Student: The target is an ArsR family transcriptional regulator from Caulobacteraceae.

Target sequence: MKTTLAERMRESLRLTILEHLGRLESRTINERVLRVVLRDMGQETATPVLRGELAWLERQGLIVLRDTETGCAIAVLTERGDLCQRGVTQEPGVERPALA

Starting binder: SKERESLLELYRKQFKRMGKDFDAMIEGDPEYWDKDTGKPYDIEDVLYYFIKVVGYLKLIIKLGDEEEAKEYKKLLKEYKKKFKEYVKEKLAQ

In silico complex, binder last:
Amino acid sequence: MKTTLAERMRESLRLTILEHLGRLESRTINERVLRVVLRDMGQETATPVLRGELAWLERQGLIVLRDTETGCAIAVLTERGDLCQRGVTQEPGVERPALA
Amino acid sequence: SKERESLLELYRKQFKRMGKDFDAMIEGDPEYWDKDTGKPYDIEDVLYYFIKVVGYLKLIIKLGDEEEAKEYKKLLKEYKKKFKEYVKEKLAQ
């Protein structure tokens, strides 16, 4: 069964977030910086939409969110999230990293 | 910075990989056909790869130095042209 383009783009966004976190020594990125990255790649994402995807990632245990009450959440990559973005594990709802 | 270089490494790697796949898809190489269907990838698959390739090219252009940005702006124009020609050819069938 084939996923829609919209679903693939959502799953791709989730992987993009995890991949960026995986490249940062702190494994941490704030919501504002992440929105700039997405805008720069031509995939500008509204604030409530991005917050929804971050919440989804946290519910799956792939990230931890901090400072959600301040209007600019901070996303922290978990070990499970790191394994996922490296392609070691597969998580339903996250695009698989392409061939290694 | 080290983080900037690490991000550029990610973007270059993703562009190289996705770009290679995109190029193979639009050439119609039978070895690169969709194994689930036994046919060439459809236009929606190609569009997905195109969007990803363009996204990573844009990030390299933004984050890279002047020399790299100029090189990758040229590549961005080339990929847009390739996709445009692919769509045109597909519709002519």

Tutor: Every structure and every effect on binding discussed here is inferred by computation, not measured.

Student: What happens with glycine in place of the binder's Leu47, which sits in helix 2 against the target's Leu5?

Tutor: The variant is expected to be a weaker binder than the starting design, which remains the incumbent. Gly47 makes no lasting contact, and its neighbour Tyr48 loses a hydrogen bond to target Glu95. Glycine probably both removes useful nonpolar surface and loosens the helix.

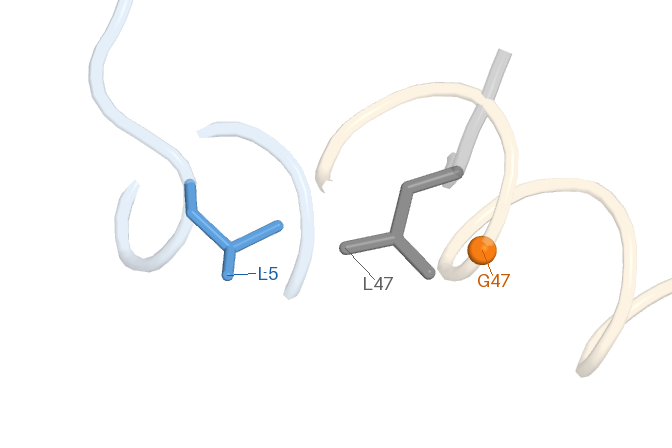
Glycine (orange) in place of Leu47 (gray), with the target's Leu5 in blue. Each close-up shows one of several predicted models, with close polar atoms joined by dashes; the text follows the consensus of the predictions, so the two can differ.

Student: How about histidine in place of Tyr56? That helix 2 tyrosine only grazes the target's Thr16 and Glu19.

Tutor: It is a predicted gain and becomes the incumbent. His56 rests against target Met41 and hydrogen-bonds to its backbone. The binder also shifts: its Tyr11 moves from target His20 to Met41, its Leu7 meets His20, its Arg17 pairs with Glu19, and its Leu47 leaves Leu5. The new backbone bond may anchor this arrangement.

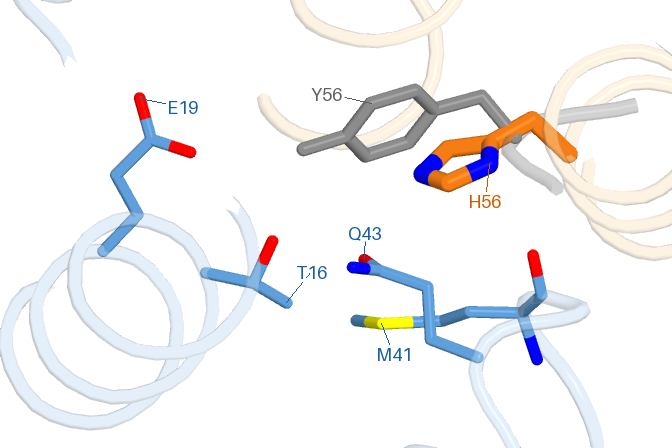
Histidine in place of Tyr56, with target residues Thr16, Glu19, Met41 and Gln43.

Student: Ile51, on the same helix, now lies against the target's Gly42. What does arginine in its place do?

Tutor: This variant scores above the incumbent and replaces it. Arg51 only brushes target Met41 and Gly42, so its own contacts hardly explain the result. The benefit may be indirect, since binder Tyr48 gains a hydrogen bond to target Gln43.

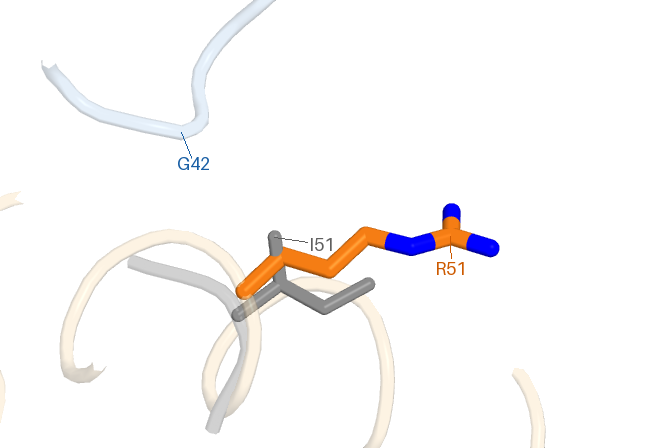
Arginine in place of Ile51, beside the target's Gly42.

Student: And serine in place of Asp34, a loop residue with no stable contact with the target?

Tutor: The prediction is essentially unchanged, so Asp34 stays. Serine makes no lasting contact either, which probably explains why removing the charge matters so little.

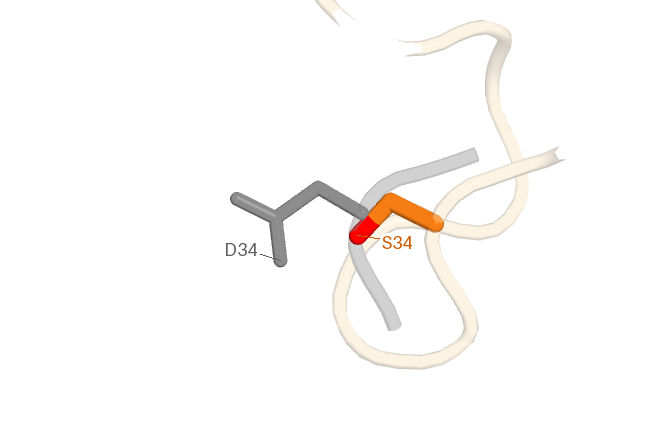
Serine in place of Asp34, with no target residue near enough to draw.

Student: Consider lysine in place of Glu3, arginine in place of Glu9, phenylalanine in place of Tyr41 and tryptophan in place of Tyr48. In helix 1, Glu3 touches target Leu24 and bonds to the backbone of Glu25, while Glu9 pairs with target Arg23. The loop's Tyr41 contacts target Leu5 and Arg8, and Tyr48 contacts target Met9 and Gln43.

Tutor: Together they give a large predicted loss. Lys3 lets go of the target, and Arg9 puts positive charge beside target Arg23, where there was a salt bridge. Phe41 and Trp48 still lean on target Arg8 and Met9 respectively, but without the tyrosines' hydrogen bonds. Any of these changes could contribute, and none is kept.

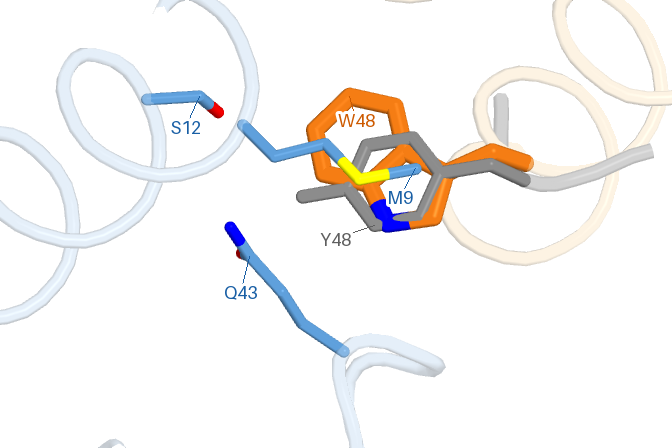
Tryptophan in place of Tyr48, with target residues Met9, Ser12 and Gln43.

Student: What about threonine in place of Leu10, arginine in place of Lys35, glycine in place of Asp45 and arginine in place of Lys52? Leu10 in helix 1 lies against target Glu19 and Arg23, and the loop's Lys35 skims the target's N-terminal end. In helix 2, Asp45 touches target Leu5, and Lys52 contacts target Ser12 and Gln43.

Tutor: That variant scores far below the incumbent. Arg52 keeps the lysine's contacts, and Arg35 adds some, including a salt bridge to target Glu7. However, Gly45 scarcely reaches target Leu5, and Thr10 bonds to target Arg23 but leaves Glu19. Binder Ser6 also loses its hydrogen bonding to Arg23. The added loop contacts seem unable to offset disturbances along the helices.

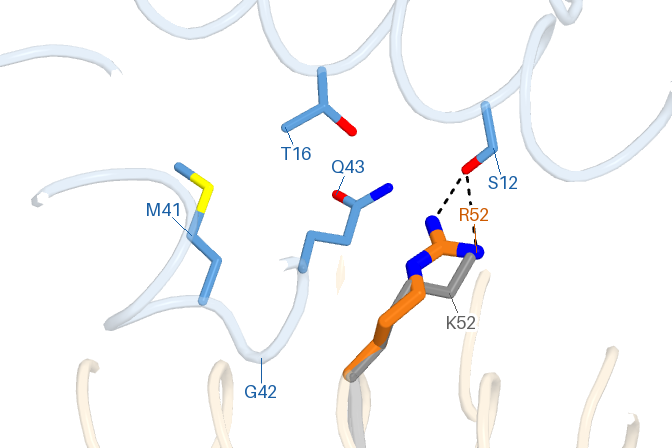
Arginine in place of Lys52, with target residues including Ser12, Thr16 and Gln43.

Student: Another variant has leucine in place of Arg17, glutamine in place of Asp21, leucine in place of Gly55 and isoleucine in place of Leu59. In helix 1, Arg17 forms salt bridges with target Glu19 and Glu95, and Asp21 sits near that same Glu95. In helix 2, Gly55 grazes the target from Asp40 to Gly42, and Leu59 rests on target Asp40 and Met41.

Tutor: It is expected to be a much weaker binder and is dropped. No reliable bound arrangement emerges, so there are no new contacts to describe. Crowding by Leu55 is one possibility, but this variant cannot separate the mutations.

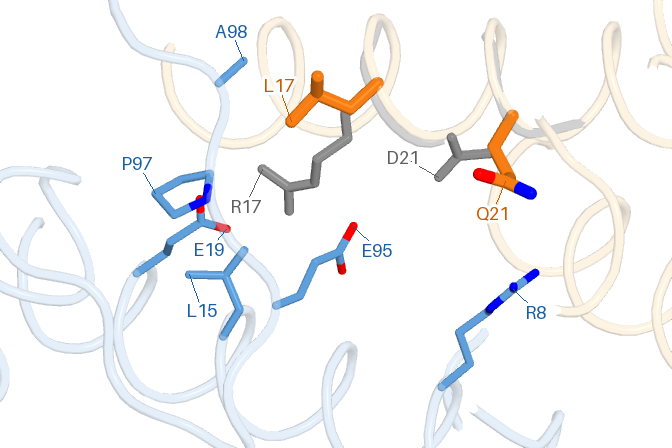
Leucine in place of Arg17 and glutamine in place of Asp21, overlaid on the earlier design's pose, with target residues including Glu19 and Glu95.

Student: His56 touches the target's Met41 and bonds to its backbone. How does phenylalanine in its place fare?

Tutor: The predicted loss is large, and histidine stays. Phe56 holds no steady contact, and binder Arg17 loses its salt bridge to target Glu19. Phenylalanine's ring has no hydrogen-bonding group, which suggests that this site needs a polar side chain more than an aromatic one.

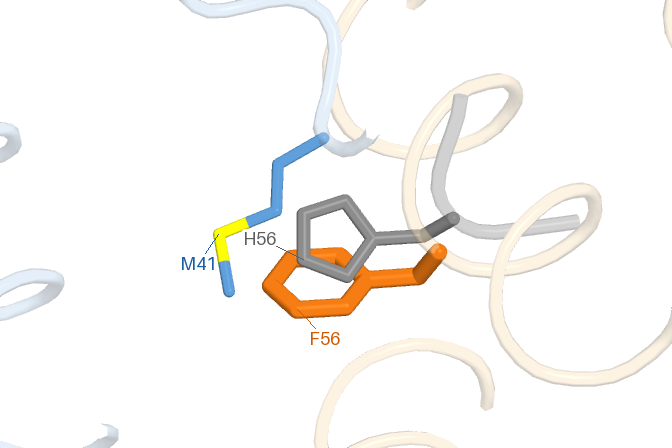
Phenylalanine in place of His56, with the target's Met41.

Student: What of alanine in place of Leu7, which sits in helix 1 against the target's His20 and Arg23?

Tutor: It scores below the incumbent. Ala7 hardly reaches Arg23, and binder Glu3 loses its hold on target Leu24 and Glu25. Although binder Leu10 and Tyr11 pick up contact with His20, the longer leucine probably helps seat the start of the helix.

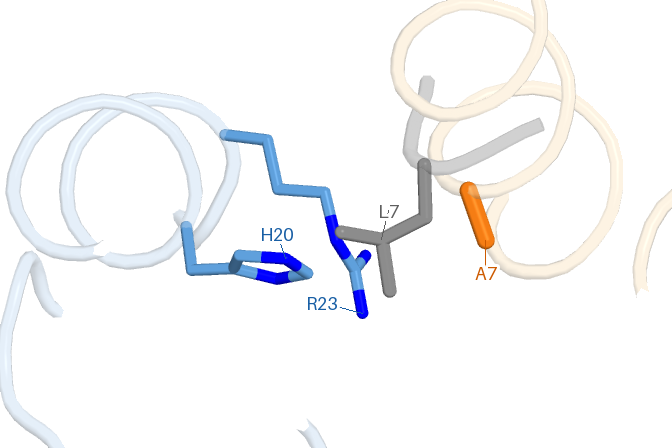
Alanine in place of Leu7, with target residues His20 and Arg23.

Student: Suppose we have aspartate in place of Glu9, tyrosine in place of Glu31, asparagine in place of Asp45 and glutamate in place of Arg51. Glu9 pairs with target Arg23, the loop's Glu31 has no regular partner, Asp45 touches target Leu5, and Arg51 brushes target Met41 and Gly42.

Tutor: The variant scores about level with the incumbent, which stays. Asp9 keeps the salt bridge, Asn45 still touches Leu5, and Tyr31 makes a backbone hydrogen bond with target Arg8. Glu51 remains peripheral despite the reversed charge, hinting that positive charge is not essential there.

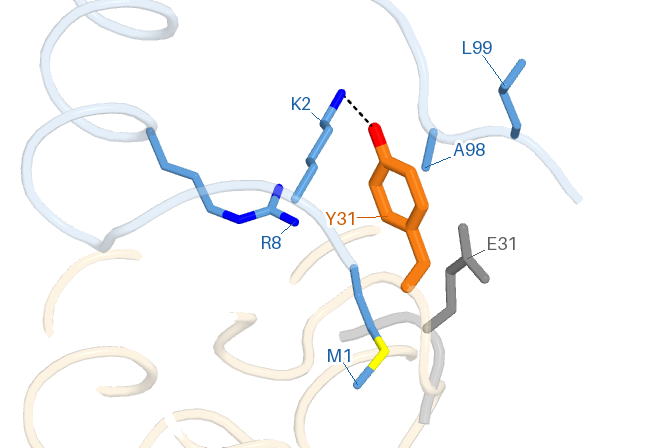
Tyrosine in place of Glu31, with target residues including Met1, Lys2 and Arg8.

Student: And asparagine in place of Arg17, the partner of the target's Glu19 and Glu95?

Tutor: Predicted binding is about the same, and arginine is retained. Asn17 gives up the salt bridges and settles against target Ala98, whose backbone now bonds with binder Lys13. Those new contacts may compensate.

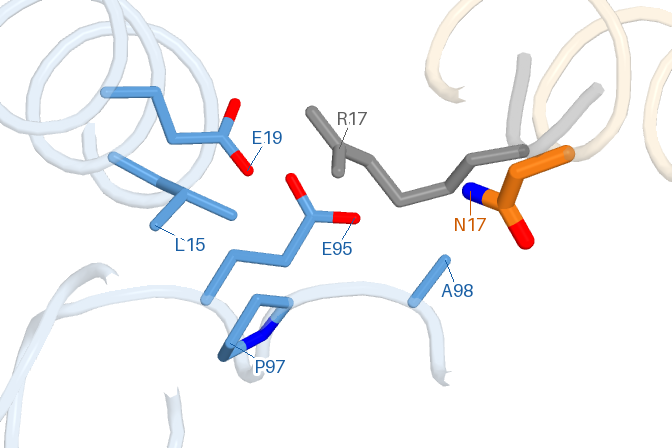
Asparagine in place of Arg17, with target residues including Glu19, Glu95 and Ala98.

Student: What follows from serine in place of Asp34, lysine in place of Leu47, glycine in place of Arg51 and arginine in place of His56? Asp34 and Leu47 have no stable contacts in the incumbent, Arg51 skims target Met41 and Gly42, and His56 bonds to the backbone of that Met41.

Tutor: This is expected to be a stronger binder, and all four mutations carry forward. Arg56 keeps the histidine's contacts and adds a hydrogen bond to target Gln43. Ser34 and Lys47 have no steady partners, and Gly51 remains marginal. Binder Asp45 gains a salt bridge to target Arg8, while binder Tyr48 trades target Gln43 for Ser12 and also meets Leu5. Binder Arg17 loses target Glu95. Arginine's reach at position 56 is a plausible contributor, but its effect is not isolated.

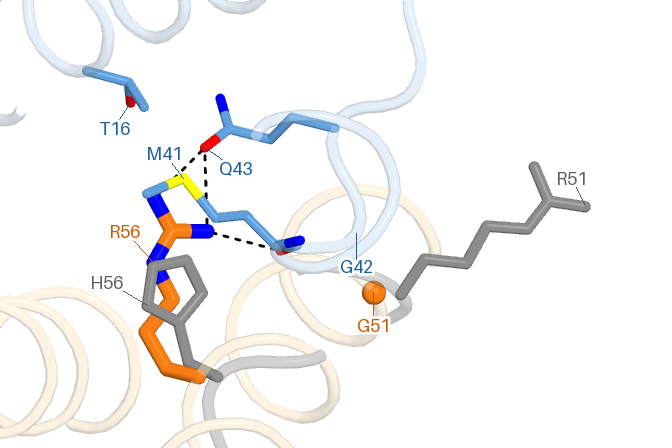
Arginine in place of His56 and glycine in place of Arg51, with target residues Thr16, Met41, Gly42 and Gln43.

Student: With Arg56 bonding to the target's Gln43 and Met41 backbone, what does phenylalanine in its place do?

Tutor: It scores far below the new incumbent, and the binder cannot be placed on the target with confidence. As with the earlier phenylalanine, losing hydrogen bonding at this position is the likely cause.

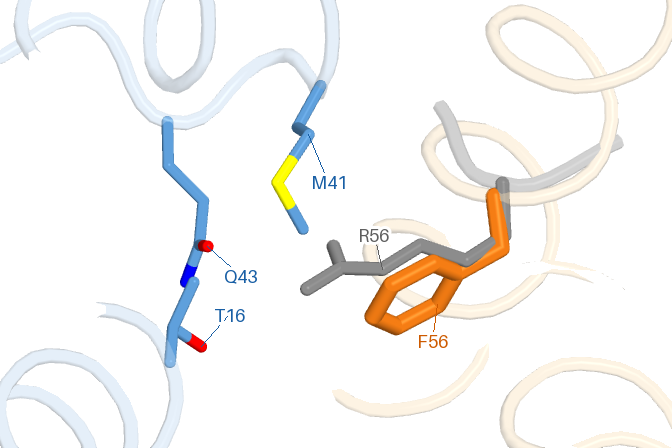
Phenylalanine in place of Arg56, with target residues Thr16, Met41 and Gln43.

Student: How about leucine in place of Gly55 by itself? The glycine lightly touches the target's Asp40, Met41 and Gly42.

Tutor: That brings a large predicted loss, with no dependable bound structure, so glycine stays. Helix 2 probably passes too close to the target here to fit a bulky side chain. This mutation could be enough to explain the earlier combination containing Leu55, though that does not clear its companions.

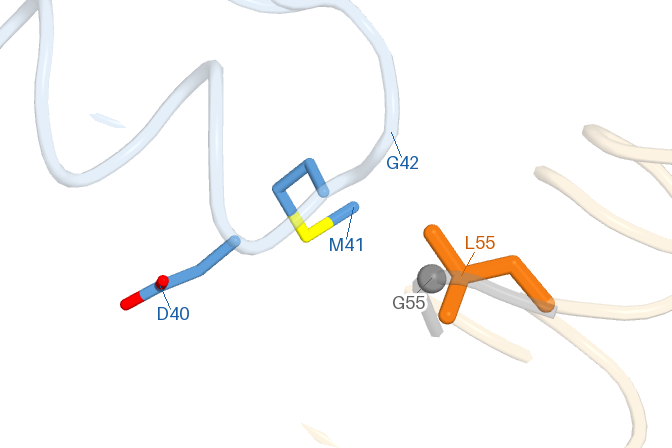
Leucine in place of Gly55, with target residues Asp40, Met41 and Gly42.

Student: Take histidine in place of Glu3, glutamine in place of Leu7, aspartate in place of Glu31 and histidine in place of Tyr48. Glu3 contacts target Leu24 and Glu25, and Leu7 nestles against target His20, Arg23 and Leu24. Glu31 has no steady partner, while Tyr48 lies on target Leu5 and Met9 and bonds to Ser12.

Tutor: A much weaker binder is expected, so the incumbent stands. His3 and Gln7 barely reach the target, His48 has no lasting contact, and binder Ser6 loses target Arg23. New contacts from the binder's Tyr32 and Lys35 apparently cannot make up for poorer packing on both helices.

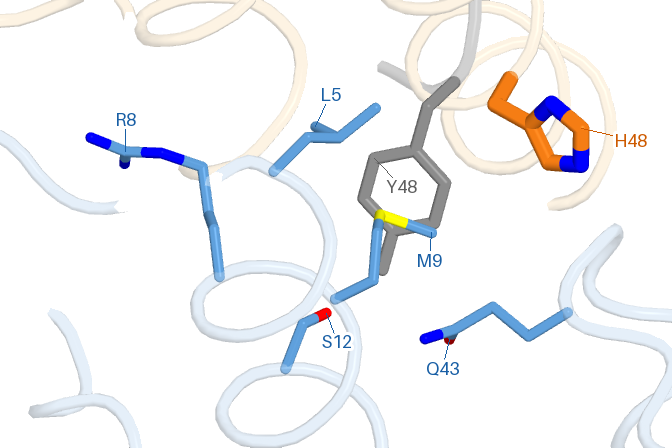
Histidine in place of Tyr48, with target residues including Leu5, Met9 and Ser12.

Student: What does aspartate in place of Glu31 do alone, given that this loop glutamate has no stable target contact?

Tutor: There is no appreciable predicted change, and Glu31 stays. Asp31 is similarly unengaged, so the preceding loss probably comes from the mutations at positions 3, 7 or 48.

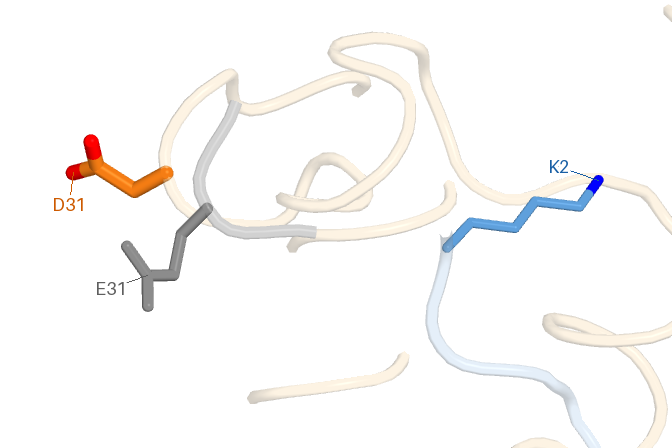
Aspartate in place of Glu31, with the target's Lys2.

Student: Which design comes out best overall?

Tutor: The one with serine in place of Asp34, lysine in place of Leu47, glycine in place of Ile51 and arginine in place of Tyr56. It is expected to be a much stronger binder than the starting design, and its interface is predicted with confidence.

Final binder: SKERESLLELYRKQFKRMGKDFDAMIEGDPEYWSKDTGKPYDIEDVKYYFGKVVGRLKLIIKLGDEEEAKEYKKLLKEYKKKFKEYVKEKLAQ

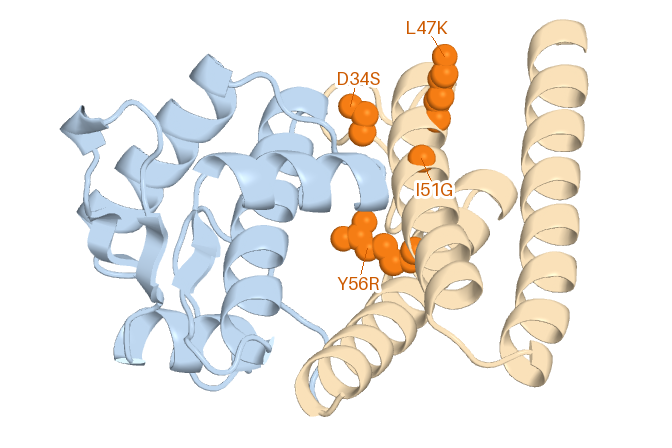
The final complex, with the target pale blue, the binder pale orange and the side chains that differ from the start as orange spheres.

Student: So what does this target want from a binder?

Tutor: On helix 2, the predictions favor glycine at position 55 and, at 56, a hydrogen-bond donor that fits against the target's Met41 backbone, such as histidine or arginine. Nearby, binder Leu59 covers target Asp40 and Met41, and binder Lys52 bonds to target Ser12. Binder Tyr48 offers a ring to target Leu5 and Met9 along with a hydrogen bond, although the evidence for keeping it comes from combined mutations.

On helix 1, they favor a substantial nonpolar side chain such as leucine at position 7, against target His20, Arg23 and Leu24. The best model also surrounds that Arg23 with binder Ser6, Leu10 and an acidic residue at 9, while binder Gln14 and Arg17 meet target Glu19.

Binder positions 17, 31, 34 and 51 appear more tolerant. The clearest things to avoid are bulk at 55, phenylalanine at 56 and a shortened side chain at 7, and extra loop contacts are not predicted to rescue a design whose helices lose their grip.